# A minibinder against a bacterial four helix bundle protein

The starting design is a 93-residue minibinder that lays its second and third helices, with neighboring loops, across the helices of a bacterial four helix bundle protein. All structures and binding outcomes here are computed, and none has been measured.

Target sequence: MMDYKSWIRQIDENFTKDPSWKMEVYRISLYLSDLCWVDTSLILEKRIFSLADQLYRSVGSISANIIEGYSRFSNKEKARFYEIALGSAREAKDWYFKSRHILGEEVYQNRIRILTSIIKLLNVMIVDRRKVAK

Starting design: SLSEEDKAVLDELEAELAEAISAYKAGDNDGAKEALREFLYTLFAYEGKDNPRLERIMTFMYFFKAVLVTGEPDYALFGDVDEEDIEAFKALL

In silico complex, binder last:
């Protein structure tokens, strides 16, 4: 699996030139989505469709809600969408825990480390946007 | 205990965080952000297990990111954070 630095370097310039790419948490969440694509393929090989589907949906929702919040002009609305992304990140953490017997301990620990970073960064962003909205 | 490979990665993470803090103190916010990006490259490539030293390094990184974003973070937002770690981090600024 490609590391984060190498992954960033290969992303198409037409995608990365958008100002939203400057958001660190957005890049990390998309990286996790590409990792999750591989992870869910392994789960599907075990024919546990519901687990793979729910994991992939929860991971995909993280970046989707971050970009939705980025696109809002209201700081209150930005915070609301970042809170939805936070919920998705915590849900994905739960699904990765449930997947650990298929994915193995090393993969599981890596994904939790990435999700923990996302959760911590979102908390900072949410507090900041709500402070600015007052 | 930590292997020599583990120690080398943890040393690098500490150095990258120190570089970020140093840039921030010099008023170079772009340099601080770049150093934190290098930190994340090292962190996400690290294949070793969680350990107390890594946990403290990551806690300090999150504290610092909160400083960059908010100026005056609420350190309690980062979960069960030891008061000693908060005071040690504040001393670096």
């Amino acid at each position: 699996m490609m590391d984060y630095k190498s992954w960033i370097r290969q992303i198409d310039e037409n995608f990365t030139k958008d100002p939203s790419w400057k958001m660190e948490v957005y890049r990390i969440s998309l990286y996790l989505s590409d990792l999750c694509w591989v992870d869910t393929s392994l789960i599907l090989e075990k024919r546990i469709f519901s687990l793979a589907d729910q994991l992939y949906r929860s991971v995909g929702s993280i970046s989707a809600n971050i970009i939705e919040g980025y696109s809002r002009f209201s700081n209150k609305e930005k915070a609301r969408f970042y809170e939805i992304a936070l919920g998705s990140a915590r849900e994905a953490k739960d699904w990765y825990f449930k997947s650990r017997h298929i994915l193995g301990e090393e993969v599981y620990q890596n994904r939790i480390r990435i999700l923990t970073s996302i959760i911590k960064l979102l908390n900072v962003m949410i507090v900041d946007r709500r402070k600015v909205a007052k | 205990s930590l292997s020599e490979e583990d120690k080398a990665v943890l040393d690098e993470l500490e150095a990258e965080l120190a570089e970020a803090i140093s840039a921030y103190k010099a008023g170079d916010n772009d340099g601080a952000k770049e150093a934190l990006r290098e930190f994340l490259y090292t962190l996400f490539a690290y294949e070793g297990k969680d350990n107390p030293r890594l946990e403290r390094i990551m806690t300090f990184m999150y504290f610092f990111k909160a400083v960059l974003v908010t100026g005056e973070p609420d350190y309690a937002l980062f979960g069960d954070v030891d008061e000693e770690d908060i005071e040690a981090f504040k001393a670096l600024l």

On binder helix 2, Leu40, Tyr41 and Phe44 cover a patch that includes target Tyr4, Ile8, Glu24 and Ile28. The following loop holds target Arg113 through backbone hydrogen bonds and a salt bridge. Helix 3 and the loop beyond it run along the target from Ser117 to Asp128. Each variant is made from the best design so far and compared with it.

1. The variant swaps Met58 to Gln and Asp74 to Gln. Met58 on helix 3 grazes target Arg113 and Ser117, while loop residue Asp74 has no lasting contact. This variant will presumably bind far more strongly than the start, and both swaps are carried forward. The glutamines only brush target Arg113 and Val127, but binder Glu72 gains a salt bridge to target Lys131, and binder Leu77 settles against target Val124. The benefit may come from a better seated loop, though neither swap can be credited alone.

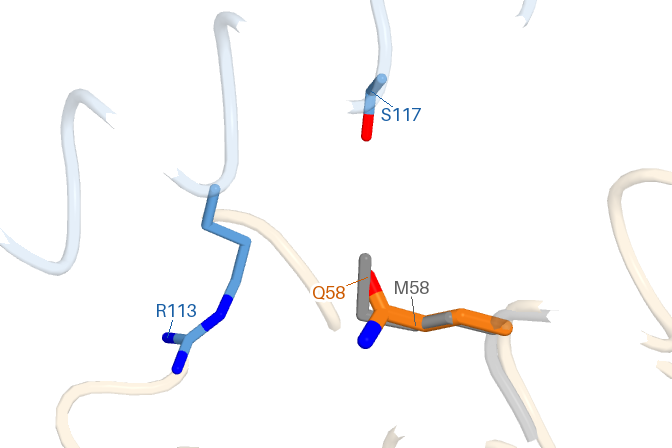
Met58 to Gln, with the old side chain gray, the new one orange, and target Arg113 and Ser117 blue. Throughout, dashed lines are the polar contacts of just the one model drawn; only those that persist from model to model count as bonds in the text.

2. Leu77 to Ala shortens a loop side chain resting on target Asn123, Val124 and Val127. After the swap, predicted affinity is much lower, so Leu77 stays. Alanine only skims Asn123 and Val127, suggesting that nothing in this variant makes up for the lost nonpolar packing.

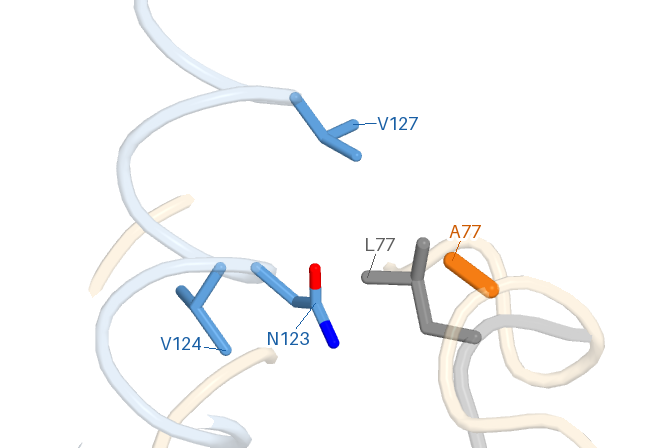
Leu77 to Ala, beside target Asn123, Val124 and Val127.

3. Thr70 to Trp enlarges a helix 3 residue that lies against target Asp128. Its computed affinity comes out far behind the best design so far. The indole meets target Val127 and Lys131 instead, and may be too bulky for the place threonine occupies.

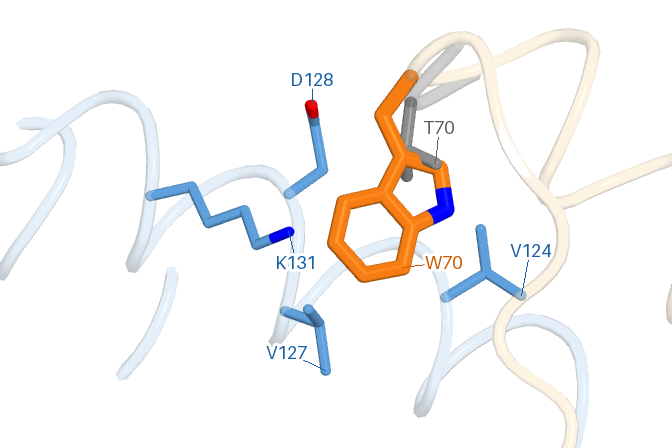
Thr70 to Trp, beside target Val124, Val127, Asp128 and Lys131.

4. Arg37 to Pro and Tyr41 to Ser both alter helix 2. Arg37 sits near the like charge of target Arg27, and Tyr41 covers target Tyr4, Lys5 and Ile8. I'd call the pair a loser for predicted binding. Pro37 makes no stable contact, Ser41 hardly reaches Lys5, and binder Phe44 loses target Ile28 and Asn110. Binder Glu38 shifts its salt bridge from Lys5 to Arg27. Lost aromatic packing, a helix disturbed by proline, or both could be responsible.

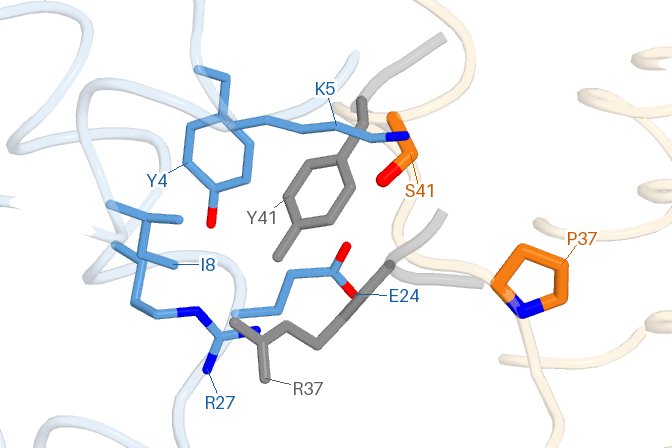
Tyr41 to Ser and Arg37 to Pro, with target Tyr4, Lys5, Ile8, Glu24 and Arg27.

5. Leu43 to Glu places an acid where helix 2 leans on target Arg113. Modelled binding is impaired. Glu43 still lies against the arginine but forms no salt bridge, so it may pay for shedding water with little in return.

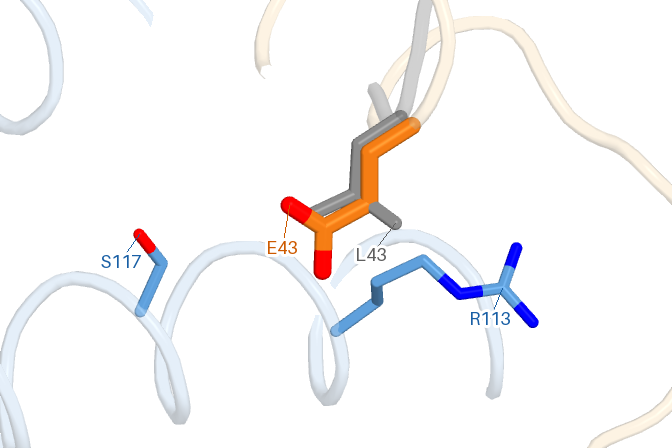
Leu43 to Glu, beside target Arg113 and Ser117.

6. Met61 to Tyr changes a helix 3 residue with no persistent target contact. Under this swap, binding is predicted to be better, and Tyr61 is kept. The ring makes only glancing contact with target Leu121, too little to explain the gain.

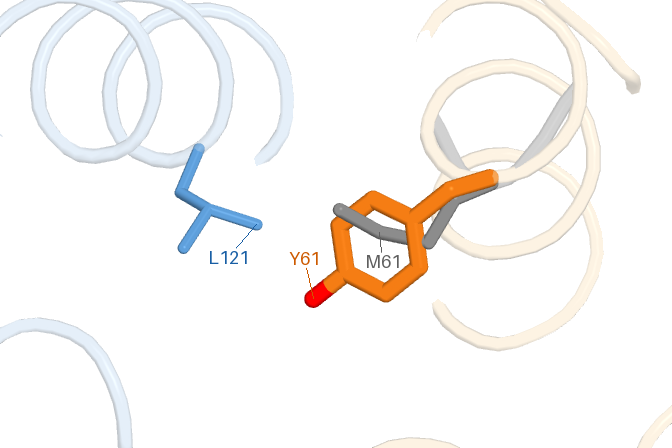
Met61 to Tyr, beside target Leu121.

7. Lys65 to Glu is paired with Leu77 to Ala. Lys65 on helix 3 rests on target Leu121, and Leu77 on target Asn123, Val124 and Val127. The variant is expected to bind about on par with the best design so far, and is not kept. Glu65 still meets Leu121, while the backbones of binder Ala77 and Phe78 hydrogen bond to target Asn123 and Lys120, respectively. These bonds may offset the loss seen in variant 2, but Glu65 and Tyr61 are both new since then, so the cause is unclear.

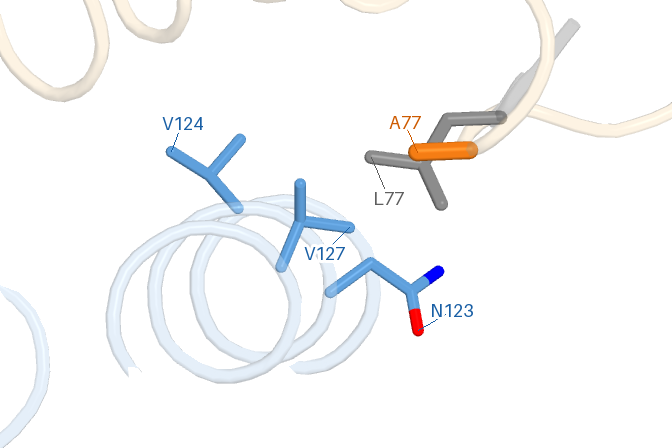
Leu77 to Ala in the paired variant, with target Asn123, Val124 and Val127.

8. Lys49 to Ser trims a loop residue that just reaches target Arg113. Afterward, computed affinity is about the same, and Lys49 stays. Serine touches Arg113 as lightly, and binder Lys65 gains a salt bridge to target Glu24. The side chain at position 49 probably contributes little.

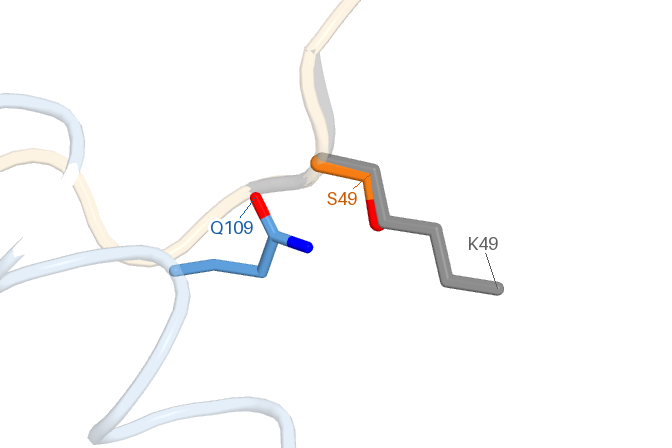
Lys49 to Ser, shown with target Gln109.

9. Tyr41 to Asp and Thr70 to Asp put an acid on each contacting helix. Tyr41 lies over target Tyr4, Lys5 and Ile8, while Thr70 meets target Asp128 and has a backbone hydrogen bond to target Lys131. Predicted affinity falls far behind the best design so far. Asp41 retains only Lys5, and Asp70 gives up Asp128 while adding a salt bridge to Lys131. Losing the tyrosine ring is a plausible cost, as in variant 4, though neither variant isolates it.

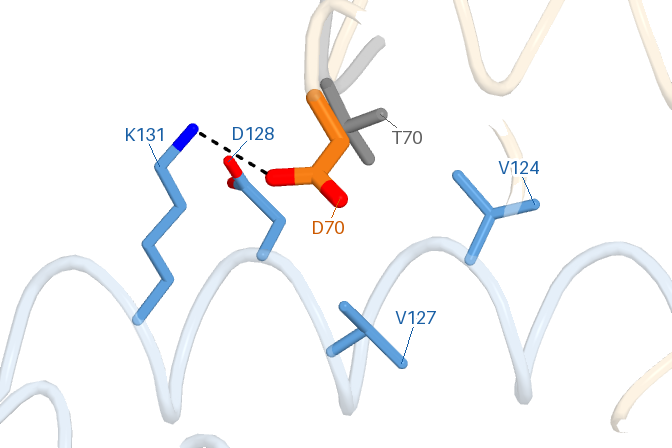
Thr70 to Asp, beside target Val124, Val127, Asp128 and Lys131.

10. Leu40 to Val comes with Phe44 to Asp on helix 2. Leu40 touches target Glu24, and Phe44 nestles among target Tyr4, Ile28, Ile114 and Ser117. I'd call this a heavy loser for modelled binding. Both new side chains contact only Tyr4, Asp44 also hydrogen bonding to its backbone, and binder Leu43 and Gly48 let go of target Arg113. A charge in the largely nonpolar site is the likeliest problem, although Val40 may contribute.

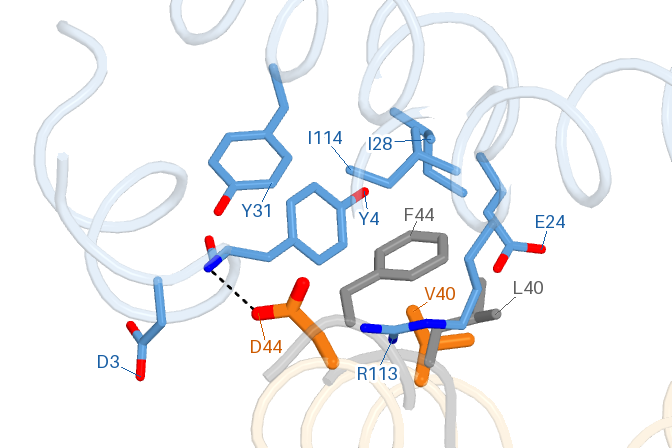
Phe44 to Asp and Leu40 to Val, with target residues including Tyr4, Glu24, Ile28 and Ile114.

11. Tyr46 to Gly and Lys65 to Gly remove two side chains. Loop residue Tyr46 hydrogen bonds through its backbone to target Arg113, and Lys65 lies on target Leu121. Predicted binding is severely impaired. The binder cannot be placed reliably, so there are no new contacts to interpret. Glycine may loosen the loop, helix 3 or both.

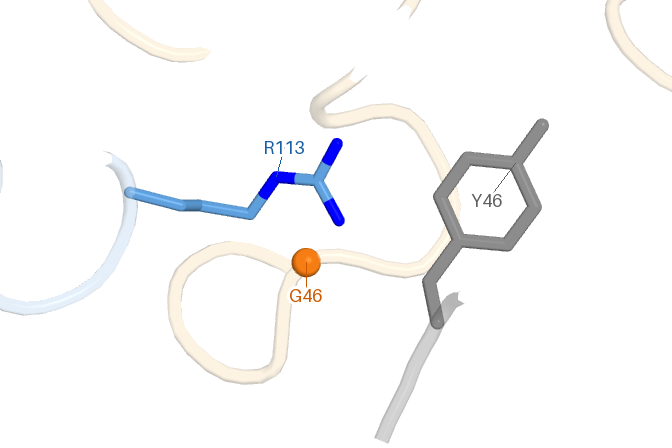
Tyr46 to Gly near target Arg113, with the variant overlaid on the earlier design's pose.

12. Asp50 to Thr accompanies Val69 to Phe. Asp50 in the loop forms a salt bridge with target Arg113, and Val69 on helix 3 fits against target Val124 and Asp128. Under these swaps, computed binding is far worse. Thr50 merely brushes target Gln109 and Arg113, while Phe69 keeps Val124 and trades Asp128 for target Met125. Either the missing salt bridge or the added bulk could account for the drop.

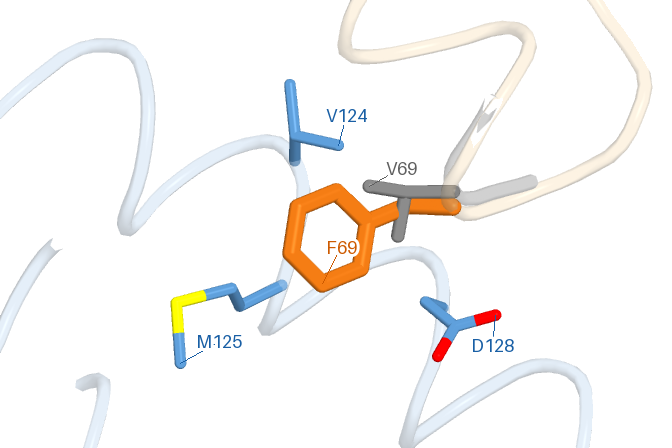
Val69 to Phe, beside target Val124, Met125 and Asp128.

13. Leu40 to Phe and Lys65 to Val replace residues that rest on target Glu24 and Leu121, respectively. The variant is expected to bind more strongly than the best design so far, and both swaps are carried forward. Phe40 keeps Glu24 and extends to target Tyr4, Ile28 and Leu121, while Val65 only grazes target Leu121 and Val124. The ring plausibly fills nonpolar space that leucine leaves open, but its effect cannot be separated from the valine's.

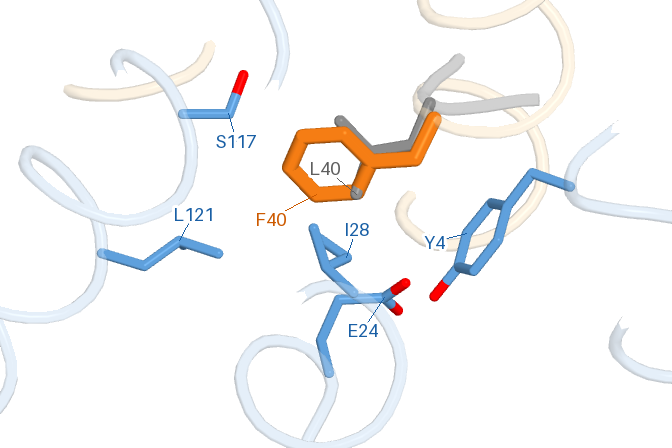
Leu40 to Phe, with target Tyr4, Glu24, Ile28, Ser117 and Leu121.

14. Leu43 to Phe and Tyr46 to Leu change residues that hold target Arg113, by side chain packing and a backbone hydrogen bond, respectively. After these swaps, predicted affinity is lower. Neither new residue keeps a steady contact, and binder Gly48 loses its bond to Arg113, although binder Glu47 gains a salt bridge there. The original arrangement around the arginine seems to fit better.

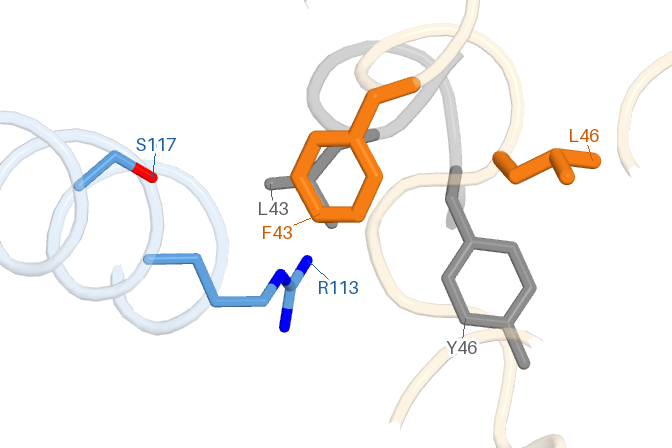
Leu43 to Phe and Tyr46 to Leu, beside target Arg113 and Ser117.

15. Phe40 to Glu is combined with Lys49 to Ser. Phe40 spans target Tyr4, Glu24, Ile28 and Leu121, while Lys49 skims target Arg113. Modelled affinity comes out far behind the best design so far. Glu40 stays against Tyr4, loses the other packing and brings its charge close to Glu24. Ser49 still skims Arg113 and is about neutral in variant 8, so the glutamate is the probable cause.

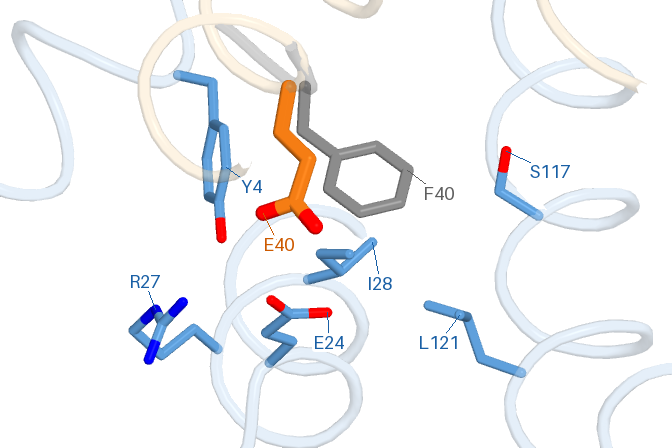
Phe40 to Glu, with target Tyr4, Glu24, Arg27, Ile28, Ser117 and Leu121.

16. Phe44 to Val is paired with Val65 to Pro. Phe44 sits among target Tyr4, Ile28, Ile114 and Ser117, and Val65 lightly touches target Leu121 and Val124. I'd call the pair a loser for predicted binding, by a wide margin. No dependable bound arrangement emerges. Valine may underfill the aromatic site, and proline may disrupt helix 3.

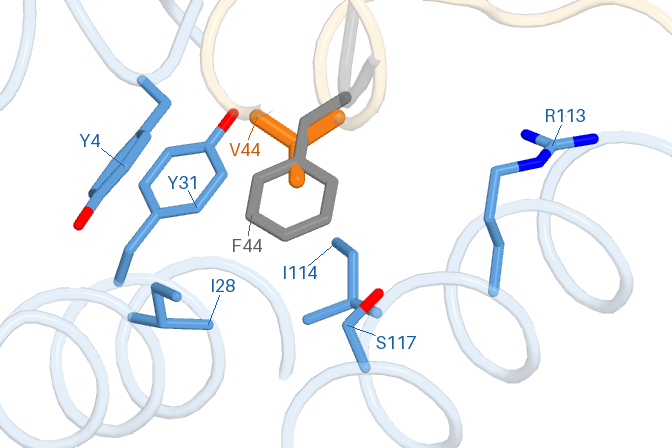
Phe44 to Val, with target Tyr4, Ile28, Tyr31, Arg113, Ile114 and Ser117.

The best design overall is variant 13, which carries Phe40, Gln58, Tyr61, Val65 and Gln74. It is predicted to bind far better than the start, and its interface is modelled with confidence.

Final design: SLSEEDKAVLDELEAELAEAISAYKAGDNDGAKEALREFFYTLFAYEGKDNPRLERIQTFYYFFVAVLVTGEPQYALFGDVDEEDIEAFKALL

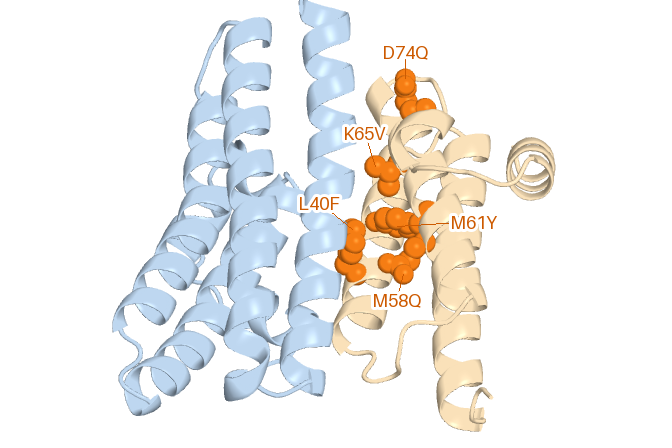
The final complex, with the target pale blue, the binder pale orange and side chains that differ from the start as orange spheres.

The predictions favor an aromatic face on binder helix 2, with Phe40, Tyr41 and Phe44 covering target Tyr4 and the nearby Ile8, Ile28, Ile114 and Leu121. Around target Arg113, they favor a nonpolar Leu43 and a loop offering backbone hydrogen bonds and the charge of Asp50. Binder Tyr62, never varied, hydrogen bonds to target Ser117. Along target Val124 to Asp128, the preferred binder residues are compact Val69 and Thr70 and nonpolar Leu77, although one variant tolerates Ala77. The Gln58 and Gln74 pair and Tyr61 help despite little direct contact, while position 49 accepts serine and position 65 need not be positively charged.

The predictions argue against acids at binder positions 40 and 43 and tryptophan at 70. Less certainly, because the swaps come in pairs, they also disfavor small or acidic residues at 41 and 44, added bulk at 43 and 69, and glycine or proline in the contacting helices.